Scientist: The target is a PqqD family peptide modification chaperone from the TACK group: MRLFRRKKQEPTISREQLYAARPVRNPYLKWERKEGGEVVISVPRDRSRKANVLAKLSNLPEYRQVQLDKIGGEVWMYCDGTRTFKDVMEILQERHRLSGRESEISLSLYMRKLMEKKFLALMVLGEKKESL

The starting binder has 94 residues: QSEAERERERIREIARELRAQGKDVNMLVIMAEEEEEEEEEEEEFPVNAYDINDDNFDDLMERLFLENIPDDDDDDVIDAGSFRFLRQIARLLQ

Predicted starting complex, target first:
């Protein structure tokens, strides 16, 4: 699947490949689910020598916190590689009364945002599989 | 850490199982301008797919997930901003 815009070429990933793709959380991030269902991710600050010096001078904590809301945290919990994009779409459709189109668009946009922050990646299958 | 190892191993086993079924398995990520994860270009983020196999798995996981985490000042909440879009899309689909 192409998570970009502007390059209106045919997707390198078909809808079938997207649906079978498996979102996986960045395993090196620590996170905690809050009582209300939100998730707080502890993201380390840049550990380079230059960034460490700036952090010391600025009294910045070594980690910053990013919070996912209740629905976003729900999706985060599903992104352990055991569920496909389609599986998560179907859960959202049922729990939040979304059409298939609504859930696909919303989930794609949300996952793109997480991928831009390096919180998530998609494990995608090639097109070698016959569609018979 | 042990939790990070467990998640890495889960990913490894899933990829291994899928490859055993004869599938090509790739990890799809968003790249910045030259796919070096520079953040100077905000438009048209290209995506890259990285083949996963037993030989490159450990190096790949570190490159994709441990290195290059953006360190911006956005300590904000990723919340209804994503799913606020749900409501806007629902209105547009009416």
């Amino acid at each position: 699947m192409r998570l970009f815009r502007r390059k209106k070429q045919e997707p390198t990933i078909s809808r079938e490949q997207l649906y079978a793709a498996r979102p996986v959380r960045n395993p090196y991030l620590k996170w905690e689910r809050k009582e209300g269902g939100e998730v707080v991710i502890s993201v380390p600050r840049d550990r380079s020598r230059k960034a460490n010096v700036l952090a010391k001078l600025s009294n910045l904590p070594e980690y910053r916190q990013v919070q996912l809301d209740k629905i976003g945290g729900e999706v985060w919990m599903y992104c352990d590689g055991t569920r496909t994009f389609k599986d998560v779409m179907e859960i959202l459709q049922e729990r939040h009364r979304l059409s298939g189109r609504e859930s696909e668009i919303s989930l794609s946009l949300y996952m793109r945002k997480l991928m831009e922050k390096k919180f998530l990646a998609l494990m995608v299958l090639g097109e070698k599989k016959e569609s018979l | 850490q042990s939790e990070a190892e467990r998640e890495r191993e889960r990913i490894r086993e899933i990829a291994r199982e899928l490859r055993a079924q004869g599938k090509d398995v790739n990890m799809l990520v968003i790249m910045a301008e030259e796919e070096e994860e520079e953040e100077e270009e905000e438009e048209e983020f290209p995506v890259n797919a990285y083949d996963i196999n037993d030989d490159n798995f450990d190096d790949l996981m570190e490159r994709l997930f441990l290195e290059n985490i953006p360190d911006d000042d956005d300590d904000d909440v990723i919340d209804a901003g994503s799913f606020r879009f749900l409501r806007q899309i629902a209105r547009l689909l009416q």

How does it sit?

Colleague: All structures and binding outcomes here are computed predictions, not measurements. The binder's first strand pairs with target L122 and V124. Binder I11 and F65 lie against target P27, while binder F83 reaches target I71 and S106.

Scientist: Is the binder with R8W, R10E, L66F and L86T expected to keep, gain or lose binding?

Colleague: It is expected to lose a great deal. W8 lacks arginine's hydrogen bond to target Y28, and the smaller T86 leaves target S106. Those losses may outweigh removing a like charge near target R25.

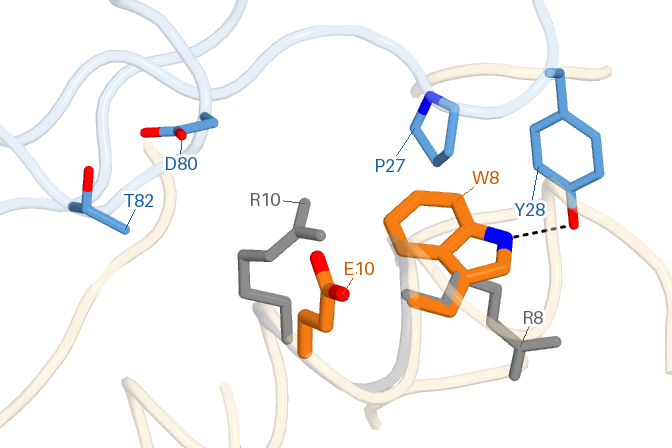
R8W and R10E near target P27, Y28, D80 and T82, with old side chains gray, new ones orange and target residues blue. Throughout, dashed lines are the polar contacts of just the one model drawn; the text goes by what most predictions agree on, which may be fewer bonds.

Scientist: Do D24P, A32P and E33Q weaken predicted binding?

Colleague: No, they strengthen it in the prediction, making this the current lead. P24 keeps the backbone hydrogen bond to target G126 and adds contact with G126 and E127. The other two make no lasting contact, but the credit cannot be divided.

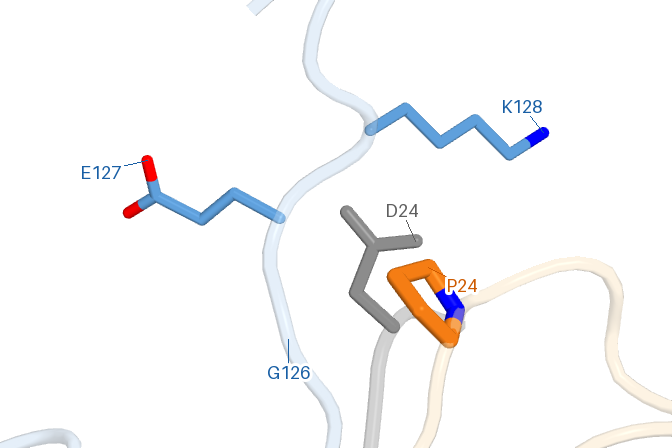
D24P beside target G126, E127 and K128.

Scientist: Is the variant with F65Y, N68R and L86T predicted to bind less well than the current lead?

Colleague: Yes, weaker binding is predicted. Y65 loses the backbone hydrogen bond to target N26, and R68 only grazes target K118. T86 gives up target S106 and L109, perhaps because threonine is too polar for that helix face.

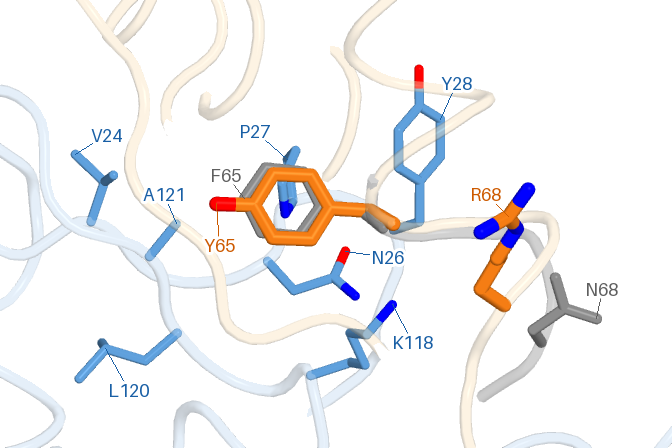
F65Y and N68R near target N26, P27, Y28 and K118.

Scientist: Does the variant with I11V, N26P, A80V and L86F lose or gain predicted affinity?

Colleague: It loses predicted affinity, and the pose shifts. Proline has no backbone NH, which probably explains why position 26 stops pairing with target V124. V11 also loses target P27. V80 and F86 both reach target K113, apparently without compensating.

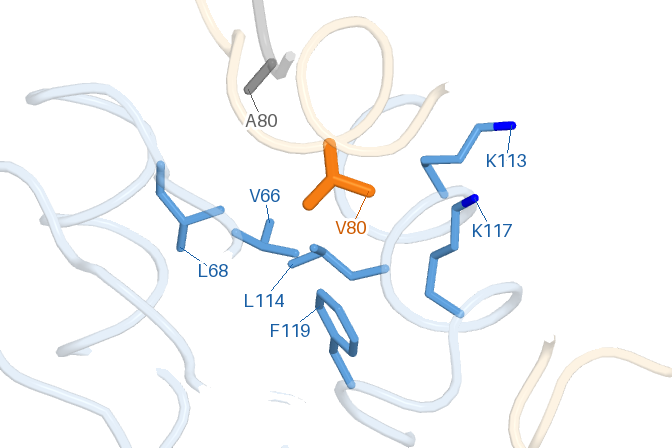
A80V near target K113, L114, K117 and F119, with the old binder laid onto the new pose.

Scientist: What is expected of G22A, D71E and I78L?

Colleague: A large loss of binding is expected. The longer E71 loses the salt bridge to target R64 and sits near the like-charged target D46. L78 keeps much of isoleucine's packing but drops the backbone bond to target D69. A22 still only brushes target K128.

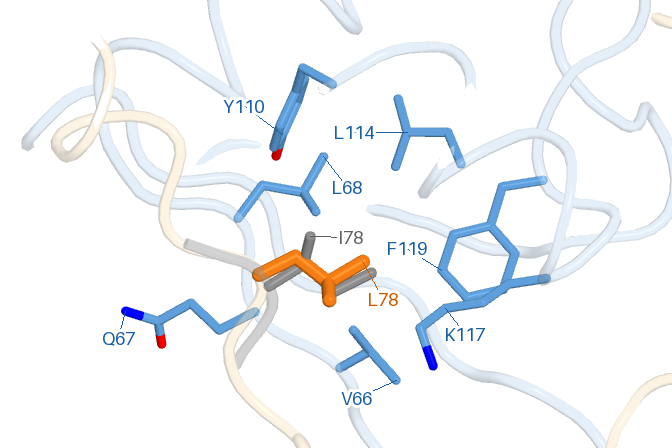
I78L among target V66, Q67, L68 and F119.

Scientist: Do E7R, L18Y and F65Y weaken modelled binding?

Colleague: Yes, severely, according to the prediction. Reversing the charge at position 7 removes the salt bridge to target R25, a plausible cause. Y18 gains a hydrogen bond to target R22 but loses M123. Y65 keeps its contacts this time and adds a bond to target V24.

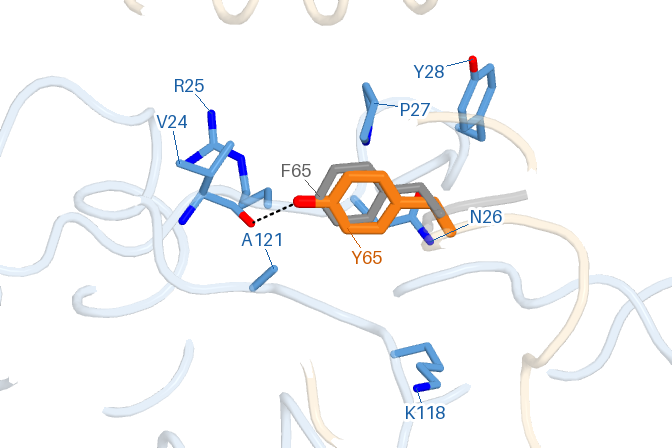
F65Y beside target V24, N26, P27 and Y28.

Scientist: Is weaker binding expected with K23Y, M27I, E43L and V77D?

Colleague: No, better binding is expected, and this becomes the current lead. Y23 spans target L125 and K128, where a ring may suit better than another positive charge. I27 keeps target M123 but loses A121, and its branched shape generally favors strands. L43 and D77 make little or no contact.

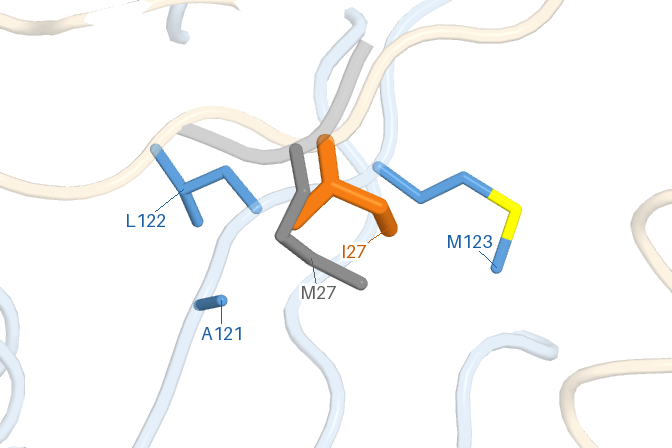
M27I beside target A121, L122 and M123.

Scientist: Does computed affinity rise or fall with I14A, E42K, V47P and F83H?

Colleague: Predicted affinity falls, and the pose moves. F83 occupies a largely hydrophobic pocket including target I71, L92, L107 and Y110, which the more polar H83 abandons. P47 loses the backbone bond to target P11, A14 loses target G81, and K42 finds no partner.

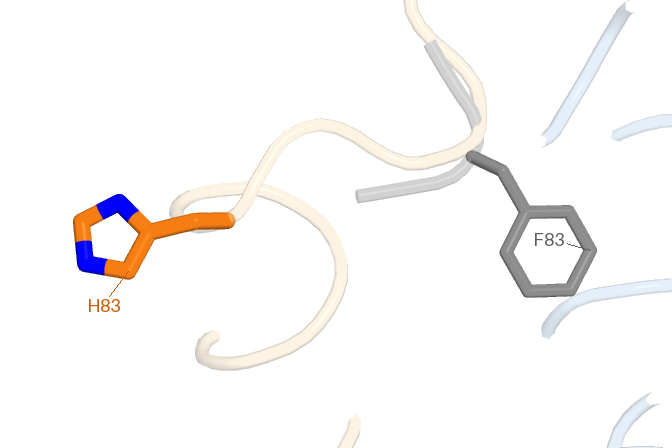
F83H, with the old binder laid onto the new pose and no target residue close enough to draw.

Scientist: Are E44I, F65V and F83W expected to keep binding?

Colleague: They are predicted to lose it by a wide margin. V65 retains only target N26, presumably being too short to cover P27, Y28 and A121. W83 stays in the pocket but loses the backbone bond to target D69. I44 gains contact with target T12 and I13.

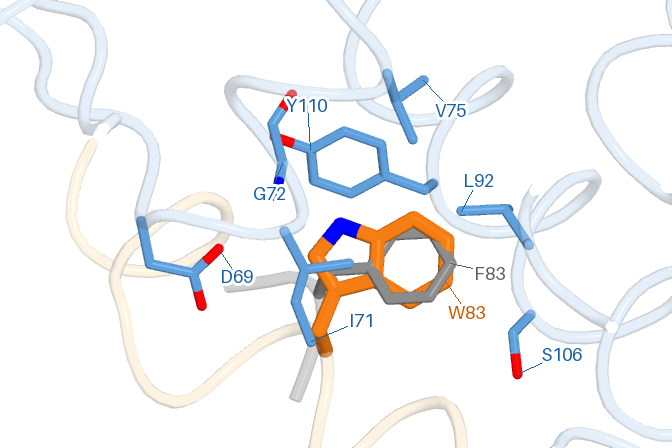
F83W among target I71, V75, L92 and Y110.

Scientist: Do N26M, E38A, E42V and L86V weaken predicted binding?

Colleague: No, they are predicted to strengthen it, so they join the current lead. V42 settles against target I105 and L109, a hydrophobic patch that plausibly prefers valine to glutamate, and its backbone bonds to target S108 and R112. M26 adds packing against target V124, V86 adds target S106, and A38 stays off the interface.

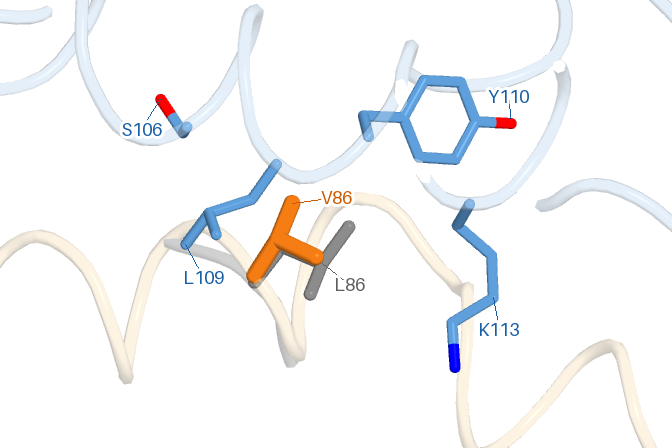
L86V beside target S106, L109 and Y110.

Scientist: Is the variant with P24K, V25I, F45S and D75P expected to bind less well?

Colleague: No, comparable binding is expected, and the current lead stays. K24 adds a backbone bond to target E127 and I25 reaches target L125, while S45 surrenders target I13 and M115. These may cancel out. P75 loses only a glancing contact.

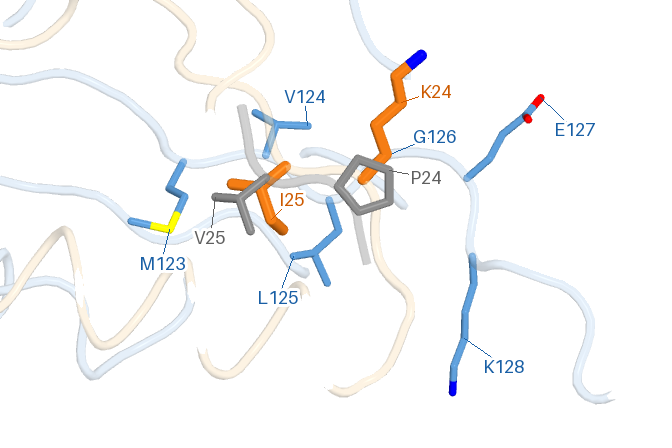
P24K and V25I along target M123 to K128.

Scientist: Do V29S, F65W, P70L and D73F lose or gain modelled affinity?

Colleague: They lose predicted affinity, and the binder adopts a different pose. W65 leaves the target's P27 loop for L18 and M115, L70 leaves target K117 and K118, and F73 cannot make aspartate's salt bridge to target R45. With so much rearranged, no single cause stands out.

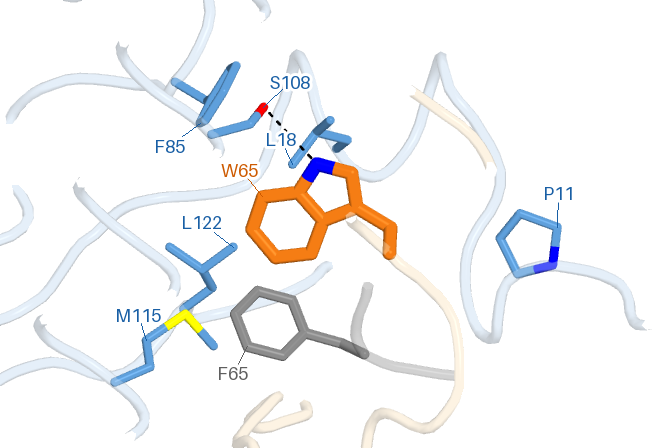
F65W near target L18, S108, M115 and L122, with the old binder laid onto the new pose.

Scientist: What is expected of Y23Q, V25A, P70K and D77F?

Colleague: They are expected to lose binding. Q23 loses target K128 and A25 loses target M123. K70 withdraws from target K117 and K118, possibly through charge repulsion, and F77 removes the salt bridge that D77 makes with K117 in the current lead.

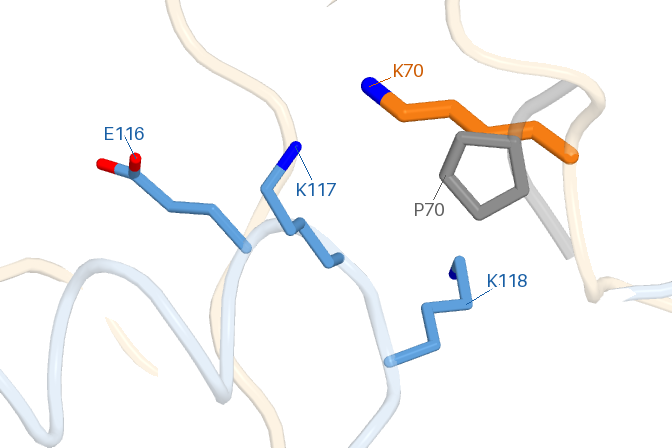
P70K near target E116, K117 and K118.

Scientist: Do P24D, L66A, N68D and D73E weaken computed binding?

Colleague: No, predicted binding looks unaffected, so they are not kept. D24 holds target G126 and forms a salt bridge with K129, suggesting that proline is not essential. A66 still touches target Y28, D68 remains marginal, and E73 loses the bridge to target R45.

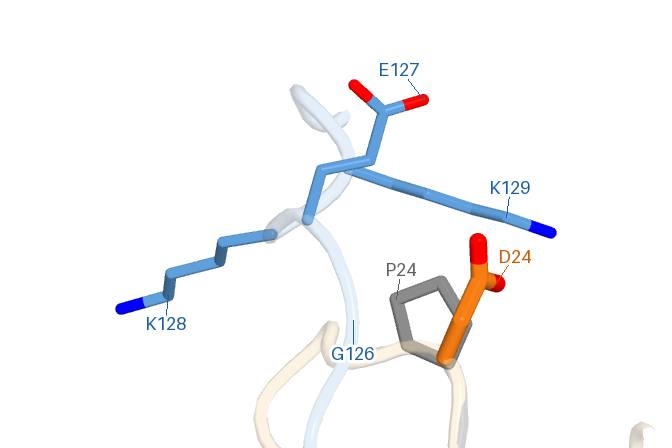
P24D beside target G126, E127, K128 and K129.

Scientist: Is weaker binding predicted with L18F, V29Y, I30F and V42Y?

Colleague: Yes, weaker binding is predicted. The rings largely preserve the old packing, but Y42 trades backbone bonds to target S108 and R112 for a hydrogen bond to E104. Nearby, binder F45 stops pairing with target I13, so the extra bulk may displace this loop.

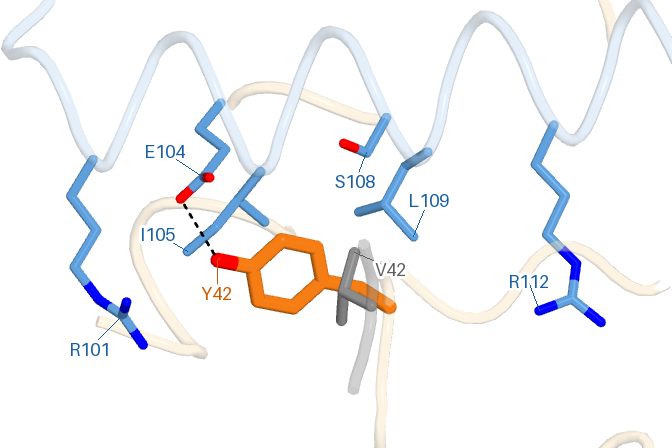
V42Y near target E104, I105, S108, L109 and R112.

Scientist: Does the variant with Q33E, P46Y, F83M and L93M lose or gain predicted affinity?

Colleague: It loses predicted affinity. M83 no longer reaches target V75, L92 or L98, so it seems to fill the pocket less fully. E33 loses the hydrogen bond to target R112, M93 loosens from target I105, and Y46 swaps target E10 for T12.

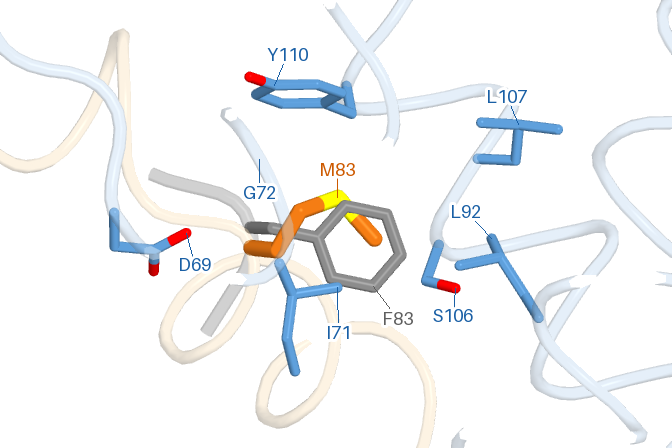
F83M near target I71, G72, S106 and Y110.

Scientist: Which design comes out best?

Colleague: The one carrying K23Y, D24P, N26M, M27I, A32P, E33Q, E38A, E42V, E43L, V77D and L86V. It is predicted to bind far better than the start, with a confidently modelled interface: QSEAERERERIREIARELRAQGYPVMILVIMPQEEEEAEEEVLEFPVNAYDINDDNFDDLMERLFLENIPDDDDDDDIDAGSFRFVRQIARLLQ

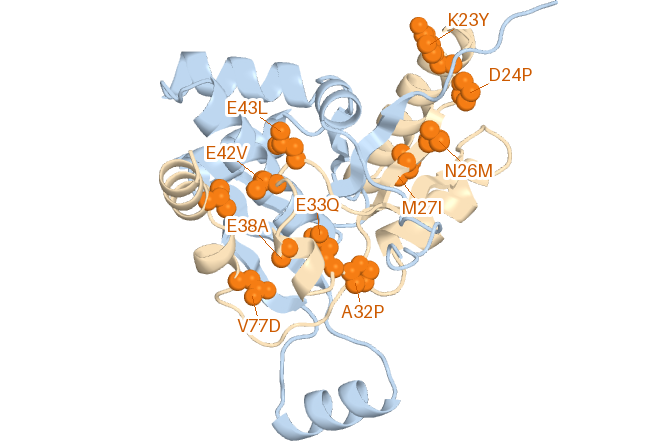
The final complex, with the target pale blue, the binder pale orange and side chains changed from the start as orange spheres.

Scientist: What does this target want from a binder?

Colleague: The mutations come in groups, so each preference is an inference. The predictions favor a hydrophobic strand at binder positions 25 to 28, paired with target L122 and V124. They favor phenylalanine at 65 against the target's P27 loop and at 83 in the pocket around target I71, L92 and Y110. Valines at 42 and 86 suit the target's L109 helix, and binder E7, D71 and D77 complement target R25, R64 and K117. Position 24 tolerates varied side chains while its backbone bond holds.

They disfavor prolines at 26 and 47, where backbones pair, replacing either of those phenylalanines, threonine at 86, a positive charge at 7 or 70, and crowding the interface with extra aromatic rings.